Designing a minibinder against a Hyphomicrobiales universal stress protein

An arginine ends the chain of this universal stress protein from Hyphomicrobiales, placing a long, charged side chain at the tip of a mostly hydrophobic strand. That strand and the helices and loops around it form the site for a 65-residue minibinder.

Target sequence: MYKSILVPVDIAEPEMAEPAIAAATSFAKASGGAVRLVYVRSLVPVTYMEFVPAGFDAEQQEDAEAKLAAIAAKIDLPEAQVSAKVLIGSVHGEVLAEADASGADLVVIGSHEPGILAYVIGSNASSIVRRAKCSVLVVR

Starting binder sequence: SLYEKAREAFILKAPLNEESVKEAKEFKKAVVKFLEKKIANTGYRVVVEREEDDDNVYFFIMVLP

Modelled complex:
């Protein structure tokens, strides 16, 4: 059963990740495995870099890390079985790279749109589902 | 589609290798068993559809009226 579970989370809408987190938590309890939450920050476009105050990126990283850690702290698992990581880049690219790097055997992603299969999986979720080298669970 | 009509739905994708497909099948059985217990007196039913491409197998697990 799955022992290394990766869960992408949008810290701006943490309630949207609740079904995926709940599923991953249940699996980790059953397997004795670990859950890692990831949030992917967008890069600031180069054309706007000159308007960004010194230290802005570090502040954004620290804020994202604090918010993700707060979400992780609510997970009903031993602290040693929960981790959080904030990445920067494209959502699907960074999630796929982290799944490989961490040795994830399951990625759990949420989909809140009831709809047609081809259209329901967002472009990032569809890319993750099709391209991941591990199993992926999509939860509605 | 059936997915759109489902009250609850899950998509489980596994890469096409013996180990991953075996794990996915065992997980699918566990999810179906859980859902059947949850909906036992509701008139709803669990439907599973399997699809496959060159690289992956997909299980669509759906709760339908």
């Amino acid at each position: 059963m799955y022992k290394s579970i990766l869960v992408p989370v949008d810290i701006a809408e943490p309630e949207m990740a609740e079904p995926a987190i709940a599923a991953a938590t249940s699996f980790a309890k059953a397997s004795g495995g670990a859950v890692r939450l990831v949030y992917v920050r967008s890069l600031v476009p180069v054309t706007y870099m000159e308007f960004v105050p010194a230290g802005f990126d570090a502040e954004q990283q620290e804020d994202a890390e604090a918010k993700l850690a707060a979400i992780a702290a609510k997970i009903d698992l031993p602290e040693a079985q929960v981790s959080a990581k904030v990445l920067i880049g494209s959502v699907h690219g960074e999630v796929l790279a982290e799944a490989d790097a961490s040795g994830a055997d399951l990625v759990v992603i949420g989909s809140h749109e009831p709809g047609i299969l081809a259209y329901v999986i967002g472009s990032n979720a569809s890319s993750i589902v099709r391209r991941a080298k591990c199993s992926v669970l999509v939860v509605r | 589609s059936l997915y759109e009509k489902a009250r609850e739905a899950f998509i489980l994708k596994a890469p096409l290798n013996e180990e991953s497909v075996k794990e996915a099948k065992e997980f699918k059985k566990a999810v179906v068993k859980f859902l059947e217990k949850k909906i036992a007196n509701t008139g709803y039913r669990v439907v599973v559809e399997r699809e496959e491409d060159d690289d992956n197998v997909y299980f669509f697990i759906m709760v339908l009226p």

All structures and binding outcomes here are a model's predictions, computed rather than measured.

The binder's first strand initially pairs with the target's backbone at Val136 and Val138. Its opening loop lies against target Arg140, and its helix reaches target Met1, Tyr2, Phe27 and Leu137. Mutations are always in the binder, and each variant is built on and compared with the template, the best design so far.

What does Ile11Lys do? Ile11, in the first strand, rests on target Val138 and shares a backbone hydrogen bond with it. Predicted binding is reduced. The binder adopts a different pose, with the lysine only grazing target Tyr48, Met49 and Glu50. A charge probably suits the valine surface less well than a branched, strand-favoring hydrocarbon.

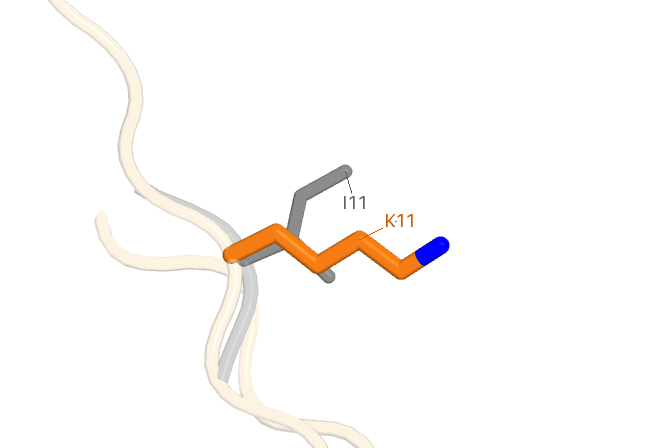
Ile11Lys, with the old binder laid onto the new pose, shows the old side chain in gray and the new in orange, with no target residue (blue in other close-ups) near enough to draw. Each close-up shows one of several predicted models, with close polar atoms joined by dashes; only those that persist from model to model count as bonds in the text.

How does Lys13Pro + Pro15Glu fare? Further along the strand, Lys13 pairs with the backbone of target Val136, lies against Val129, and hydrogen bonds to the backbones of Val129, Ala132 and Cys134. Binder Pro15 touches target Cys134. The variant scores far below the template, and the model cannot place it reliably. Proline lacks a backbone NH and lysine's amine, which could explain this, though the glutamate may contribute.

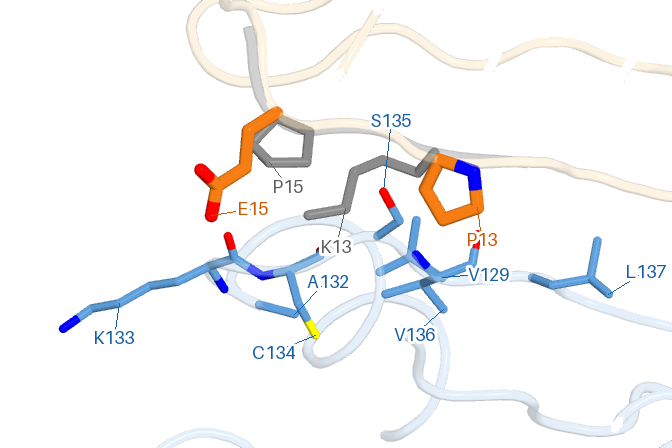
Lys13Pro + Pro15Glu is laid onto the earlier pose, beside target Val129 and Ala132 through Leu137.

What follows from Tyr3Ala + Ala6Ser? Both loop residues make backbone hydrogen bonds to target Arg140, and the tyrosine also leans on target Gly115, Val120 and Arg140. The pair is computed to be unfavorable. Ala3 only brushes target Leu117, Ser6 has no lasting contact, and binder Ala9 slips off target Arg140. The loop may need a large side chain to hold it down.

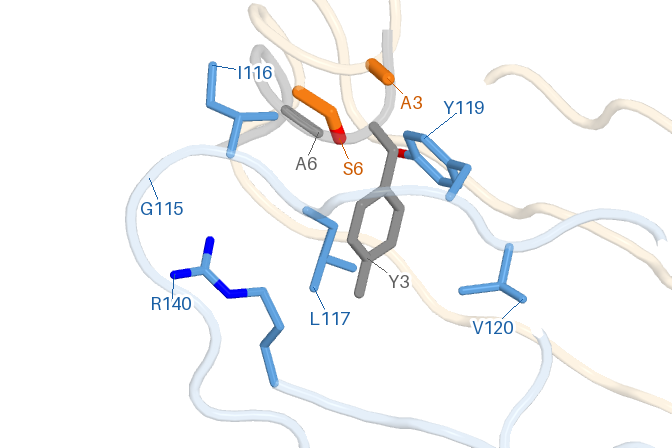
Tyr3Ala + Ala6Ser appears with target Gly115, Leu117, Val120 and Arg140.

What about Glu4Ala + Pro15Thr? Glu4, in the loop, skims target Gly115 and Ile116, while Pro15 sits on target Cys134. This variant is inferior by the score. Ala4 stays peripheral, Thr15 trades the cysteine contact for a hydrogen bond to the backbone of target Lys133, and binder Val31 reaches target Phe27. Proline's fit and rigidity may be worth more than these additions.

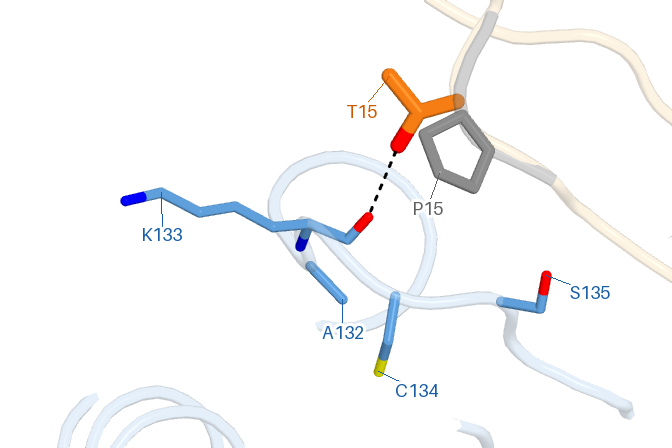
Pro15Thr is shown beside target Ala132 through Ser135.

How does the model treat Tyr3Trp + Lys13Glu? Tyr3 lies against target Arg140, and Lys13 bonds to the target backbone around Ala132. Predicted binding is greatly reduced, and no dependable pose emerges. Backbone carbonyls that welcome an amine should disfavor a carboxylate, making the glutamate the likelier cause.

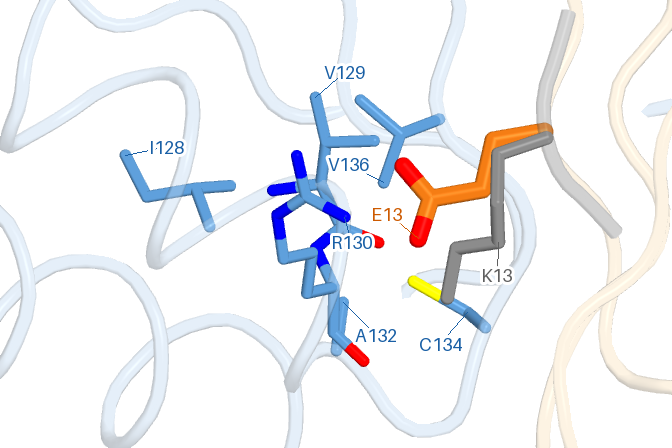
Lys13Glu is laid onto the earlier pose, near target Val129, Ala132, Cys134 and Val136.

Where does Glu4Val + Glu8Trp land? Glu4 has only glancing contact with target Gly115 and Ile116, and Glu8, early in the strand, has no steady partner. It scores below the template. Val4 grazes target Tyr119 and Trp8 grazes target Arg140, although binder Ala9 gains a backbone bond to that arginine. Both new hydrophobic groups probably stay too exposed to help.

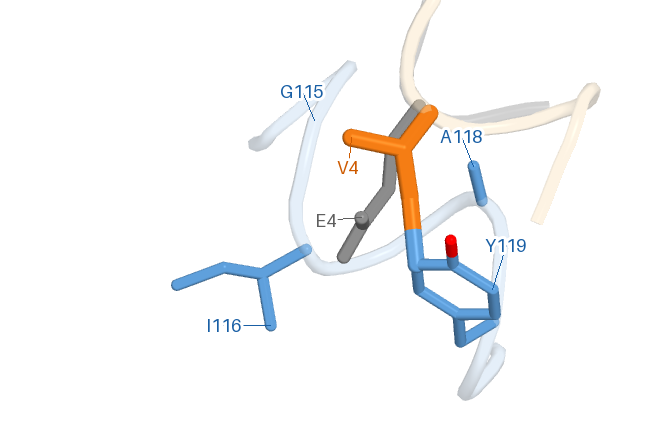
Glu4Val is drawn with target Gly115, Ile116, Ala118 and Tyr119.

What happens with Phe10Met? Phe10, in the first strand, covers target Leu137 and Val139. Predicted binding is improved, and this variant becomes the template. Methionine keeps both partners. Binder Tyr3 gains target Leu117, while binder Ile11 and Tyr58 lose their packing against target Val138 and Val129, respectively. A flexible chain may fit better than a ring, but the contacts offer no clear explanation.

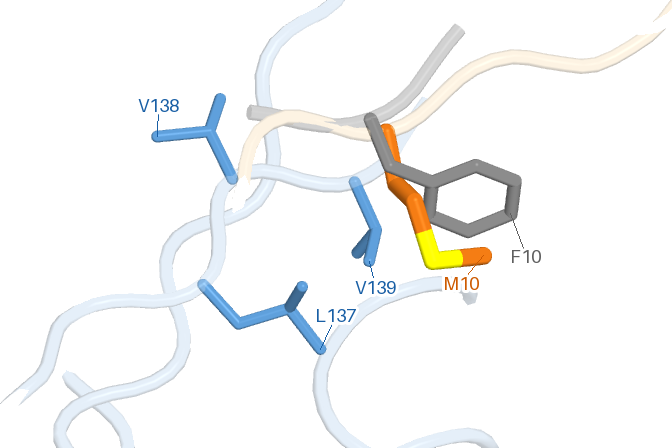
Phe10Met faces target Leu137, Val138 and Val139.

How does Tyr3Trp + Lys25Glu compare? Tyr3 now touches target Leu117 and Arg140, whereas Lys25, on the helix, has no regular target contact. The variant is less likely to bind, by the model. Trp3 keeps the backbone bond to target Arg140 but settles against Ala118. Either that shift or the helix's charge reversal could be responsible.

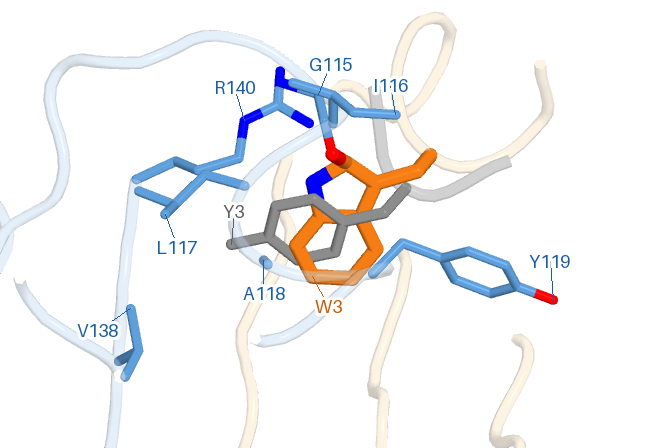
Tyr3Trp is shown among target Leu117, Ala118 and Arg140.

What comes of Leu12Ile + Lys13Met? Leu12 meets target Leu137, next to Lys13 and its bonds to the target backbone. The result is computed to be strongly unfavorable, with the binder's placement left uncertain. Methionine resembles lysine's stem without the amine, suggesting that the polar tip matters, although the branching of Ile12 may also cost something.

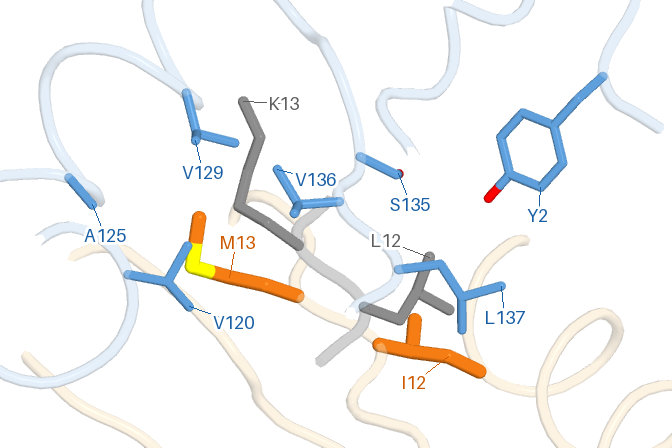
Leu12Ile + Lys13Met appears with target Val129, Ser135, Val136 and Leu137.

What does Tyr3Trp + Ala30Glu do? Tyr3 rests on target Leu117 and Arg140, and Ala30, on the helix, makes no lasting contact. The variant scores above the template and replaces it. Trp3 retains both partners, and Glu30 reaches target Met1. Binder Ala9 gains a backbone bond with target Arg140, Ile11 regains target Val138, and binder Phe27 adds target Leu106. Since Tyr3Trp also occurs in inferior variants, the longer reach of Glu30 is a plausible cause, but neither mutation is tested alone.

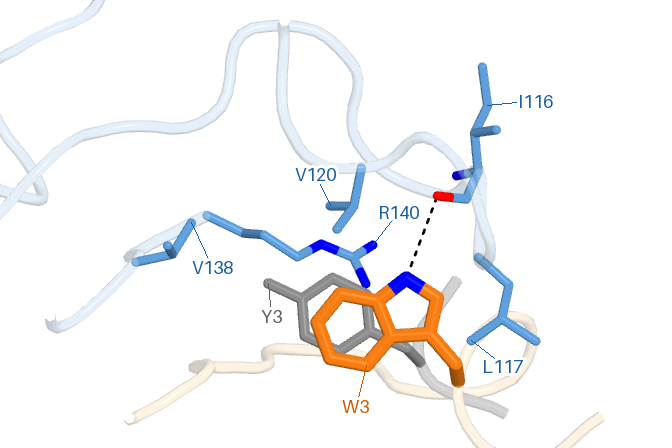
Tyr3Trp is drawn near target Leu117, Val120, Val138 and Arg140.

And Met10Leu + Pro15Glu? Met10 spans target Leu137 and Val139, and Pro15 touches target Cys134. Predicted binding is sharply reduced. Leu10 keeps only target Leu137, Glu15 moves against target Lys133, and binder Phe34 loses target Phe27. Leucine's shorter reach and the missing proline ring may both loosen the fit.

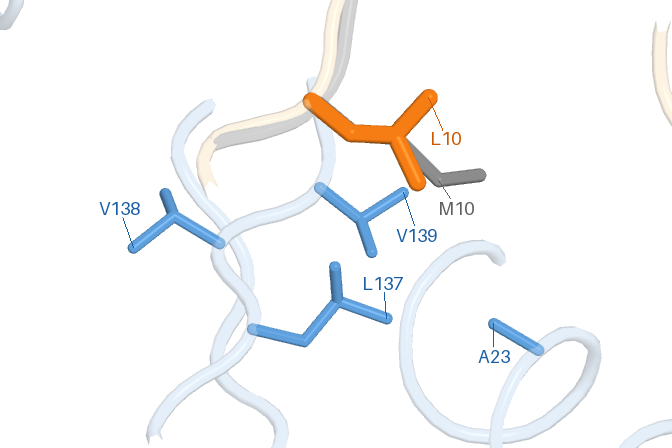
Met10Leu is shown with target Ala23 and Leu137 through Val139.

How does Lys28Arg + Tyr44Asp fare? Neither Lys28, on the helix, nor Tyr44, in a loop, consistently touches the target. The variant is superior by the score, and both mutations are carried forward. The new residues also stay off the interface, though binder Glu30 now meets target Phe27. Direct contacts do not explain the gain, which may come through the binder's own fold.

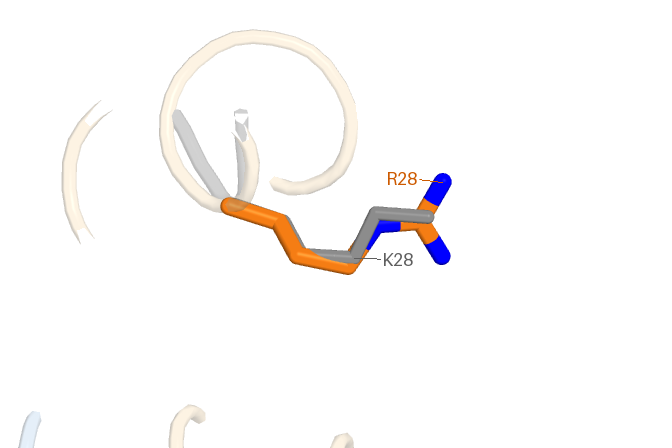
Lys28Arg is shown with no target residue close enough to draw.

What is the effect of Ala6Asp + Lys13Asp? Ala6 bonds through its backbone to target Arg140, and Lys13 engages target Val129, Ala132, Cys134 and Val136. By the model, this variant is far less likely to bind, and it finds no convincing pose. Aspartate at position 13 is probably too short and unsuitably charged for the carbonyls there, while the share due to Asp6 is unknown.

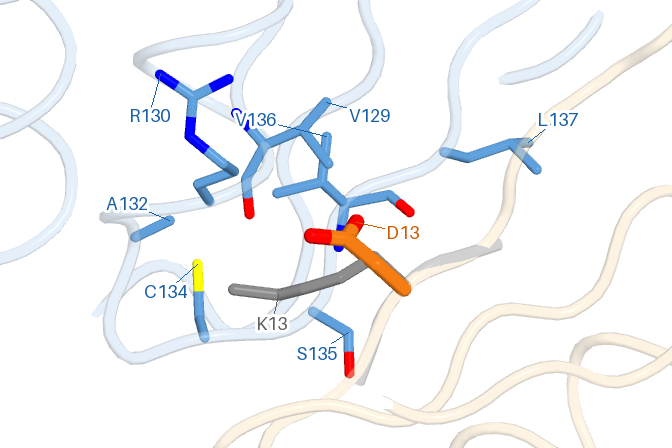
Lys13Asp is laid onto the earlier pose, beside target Val129, Ala132, Cys134 and Val136.

Where does Ala9Glu + Lys13Trp stand? Ala9 pairs with target Arg140, while Lys13 bonds to the target backbone at the strand's other end. It scores far below the template. Glu9 adds a salt bridge to target Arg140 and contacts Ile116, and Trp13 spreads over target Ile121, Val129, Val136 and Val138. However, the lysine's side-chain hydrogen bonds vanish, as does the bond from binder Asn56 to target Arg130. Extra packing apparently does not replace those polar contacts.

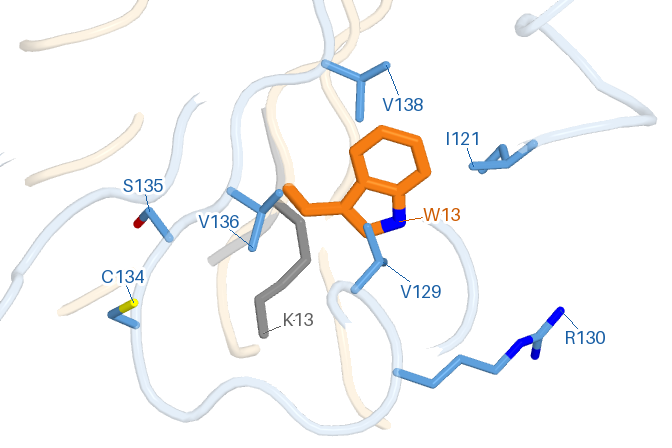
Lys13Trp appears among target Ile121, Val129, Val136 and Val138.

What happens with Phe27Pro + Glu30Ile? Binder Phe27 nestles among target Met1, Tyr2, Phe27, Leu106 and Leu137, and Glu30 touches target Met1 and Phe27. The pair is computed to be highly unfavorable. Ile30 keeps its predecessor's partners, but Pro27 retains only target Tyr2, and binder Glu23 and Phe34 lose contacts too. Proline likely leaves the hydrophobic patch uncovered and disturbs the helix.

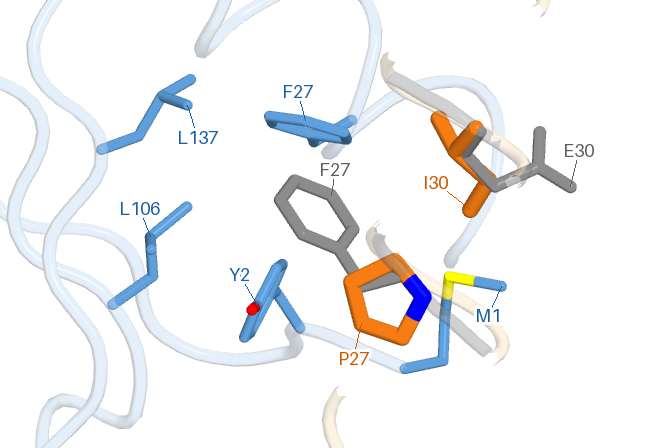
Phe27Pro + Glu30Ile faces target Met1, Tyr2, Phe27, Leu106 and Leu137.

How does Ile11Pro + Lys13Arg compare? Ile11 lies on target Ile121 and Val138, and Lys13 on target Val129 and Val136. Predicted binding is greatly reduced. Arginine preserves lysine's hydrogen bonds but no longer packs against target Val136, and Pro11 loses target Ile121. Binder Ala9 and Asn56 also lose hydrogen bonds to the target. Proline may distort the strand, so arginine cannot be judged separately.

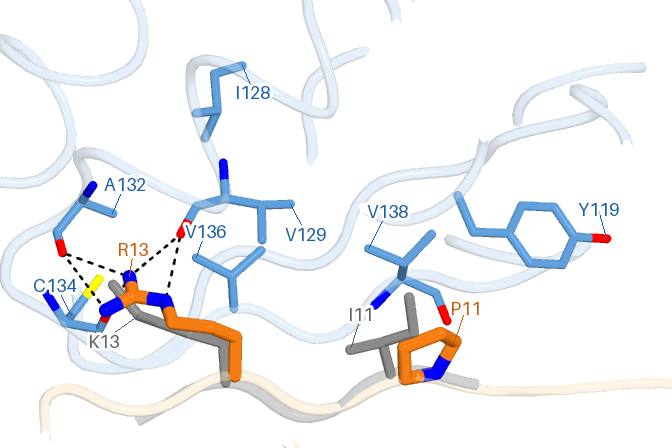
Ile11Pro + Lys13Arg is drawn with target Val129, Ala132, Cys134, Val136 and Val138.

What about Leu12Ile + Phe27Leu? Both original residues touch target Leu137, and the phenylalanine covers the adjoining patch too. The variant is far inferior by the score. Ile12 only brushes the target strand, Leu27 loses target Met1 and Leu137, and binder Lys13 and Pro15 let go of target Cys134, despite some new contacts elsewhere. Both mutations remain hydrophobic, so shape seems to matter here.

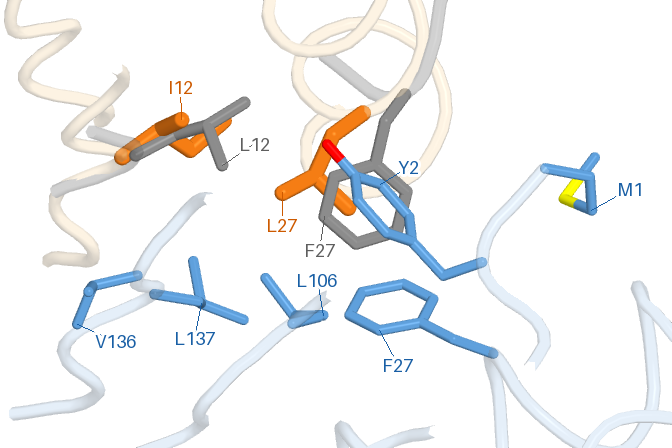
Leu12Ile + Phe27Leu is shown against target Met1, Tyr2, Phe27, Leu106 and Leu137.

What follows from Phe27Asn + Phe34Val? Binder Phe27 fills the patch around target Leu106, and Phe34, two helical turns along, lies on target Ala23, Ser26 and Phe27. The variant scores far below the template. Asn27 keeps only target Tyr2, now with a hydrogen bond, and Val34 just skims target Ser26. The smaller side chains probably bury too little of this surface.

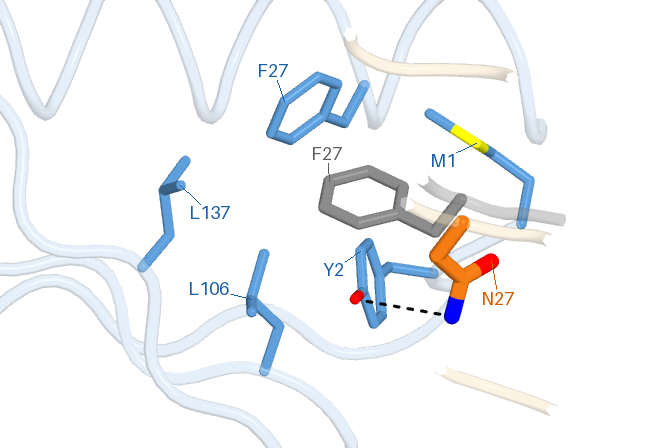
Phe27Asn appears with target Met1, Tyr2, Phe27, Leu106 and Leu137.

The best design overall carries Tyr3Trp + Phe10Met + Lys28Arg + Ala30Glu + Tyr44Asp, and its predicted binding is greatly improved over the start, with a confidently modelled interface.

Final binder sequence: SLWEKAREAMILKAPLNEESVKEAKEFRKEVVKFLEKKIANTGDRVVVEREEDDDNVYFFIMVLP

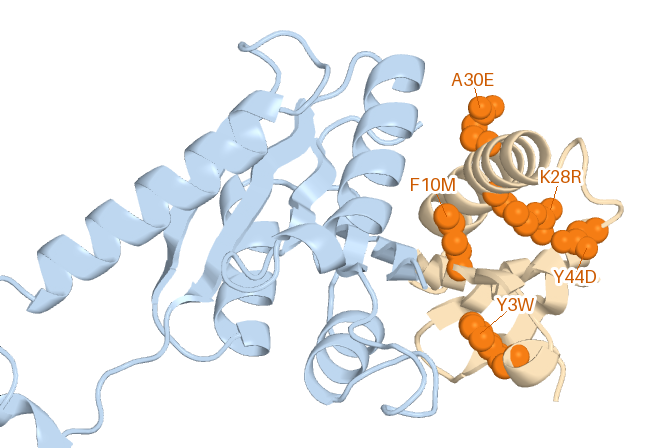
The whole final complex shows the target in pale blue and the binder in pale orange, with side chains that differ from the start as orange spheres.

What does this target want from a binder? The predictions favor a strand whose positions 9, 11 and 13 pair with the backbones of target Arg140, Val138 and Val136. Along it they favor hydrophobic Met10, Ile11 and Leu12, with Pro15 against target Cys134. Methionine at position 10 is the only improvement tested alone. Position 13 appears to need lysine, with its stem on the target's valines and its amine among backbone carbonyls. Every variant replacing it scores far lower, although each carries a second mutation.

Around that strand, the predictions favor an aromatic residue at binder position 3 against target Arg140, phenylalanines at 27 and 34 on the target's hydrophobic surface, and a side chain at 30, such as glutamate, long enough to reach target Met1. They argue against a charge like lysine's at 11, an acid or hydrophobe at 13, proline at 11, 13 or 27, and smaller replacements for the helix's aromatic rings.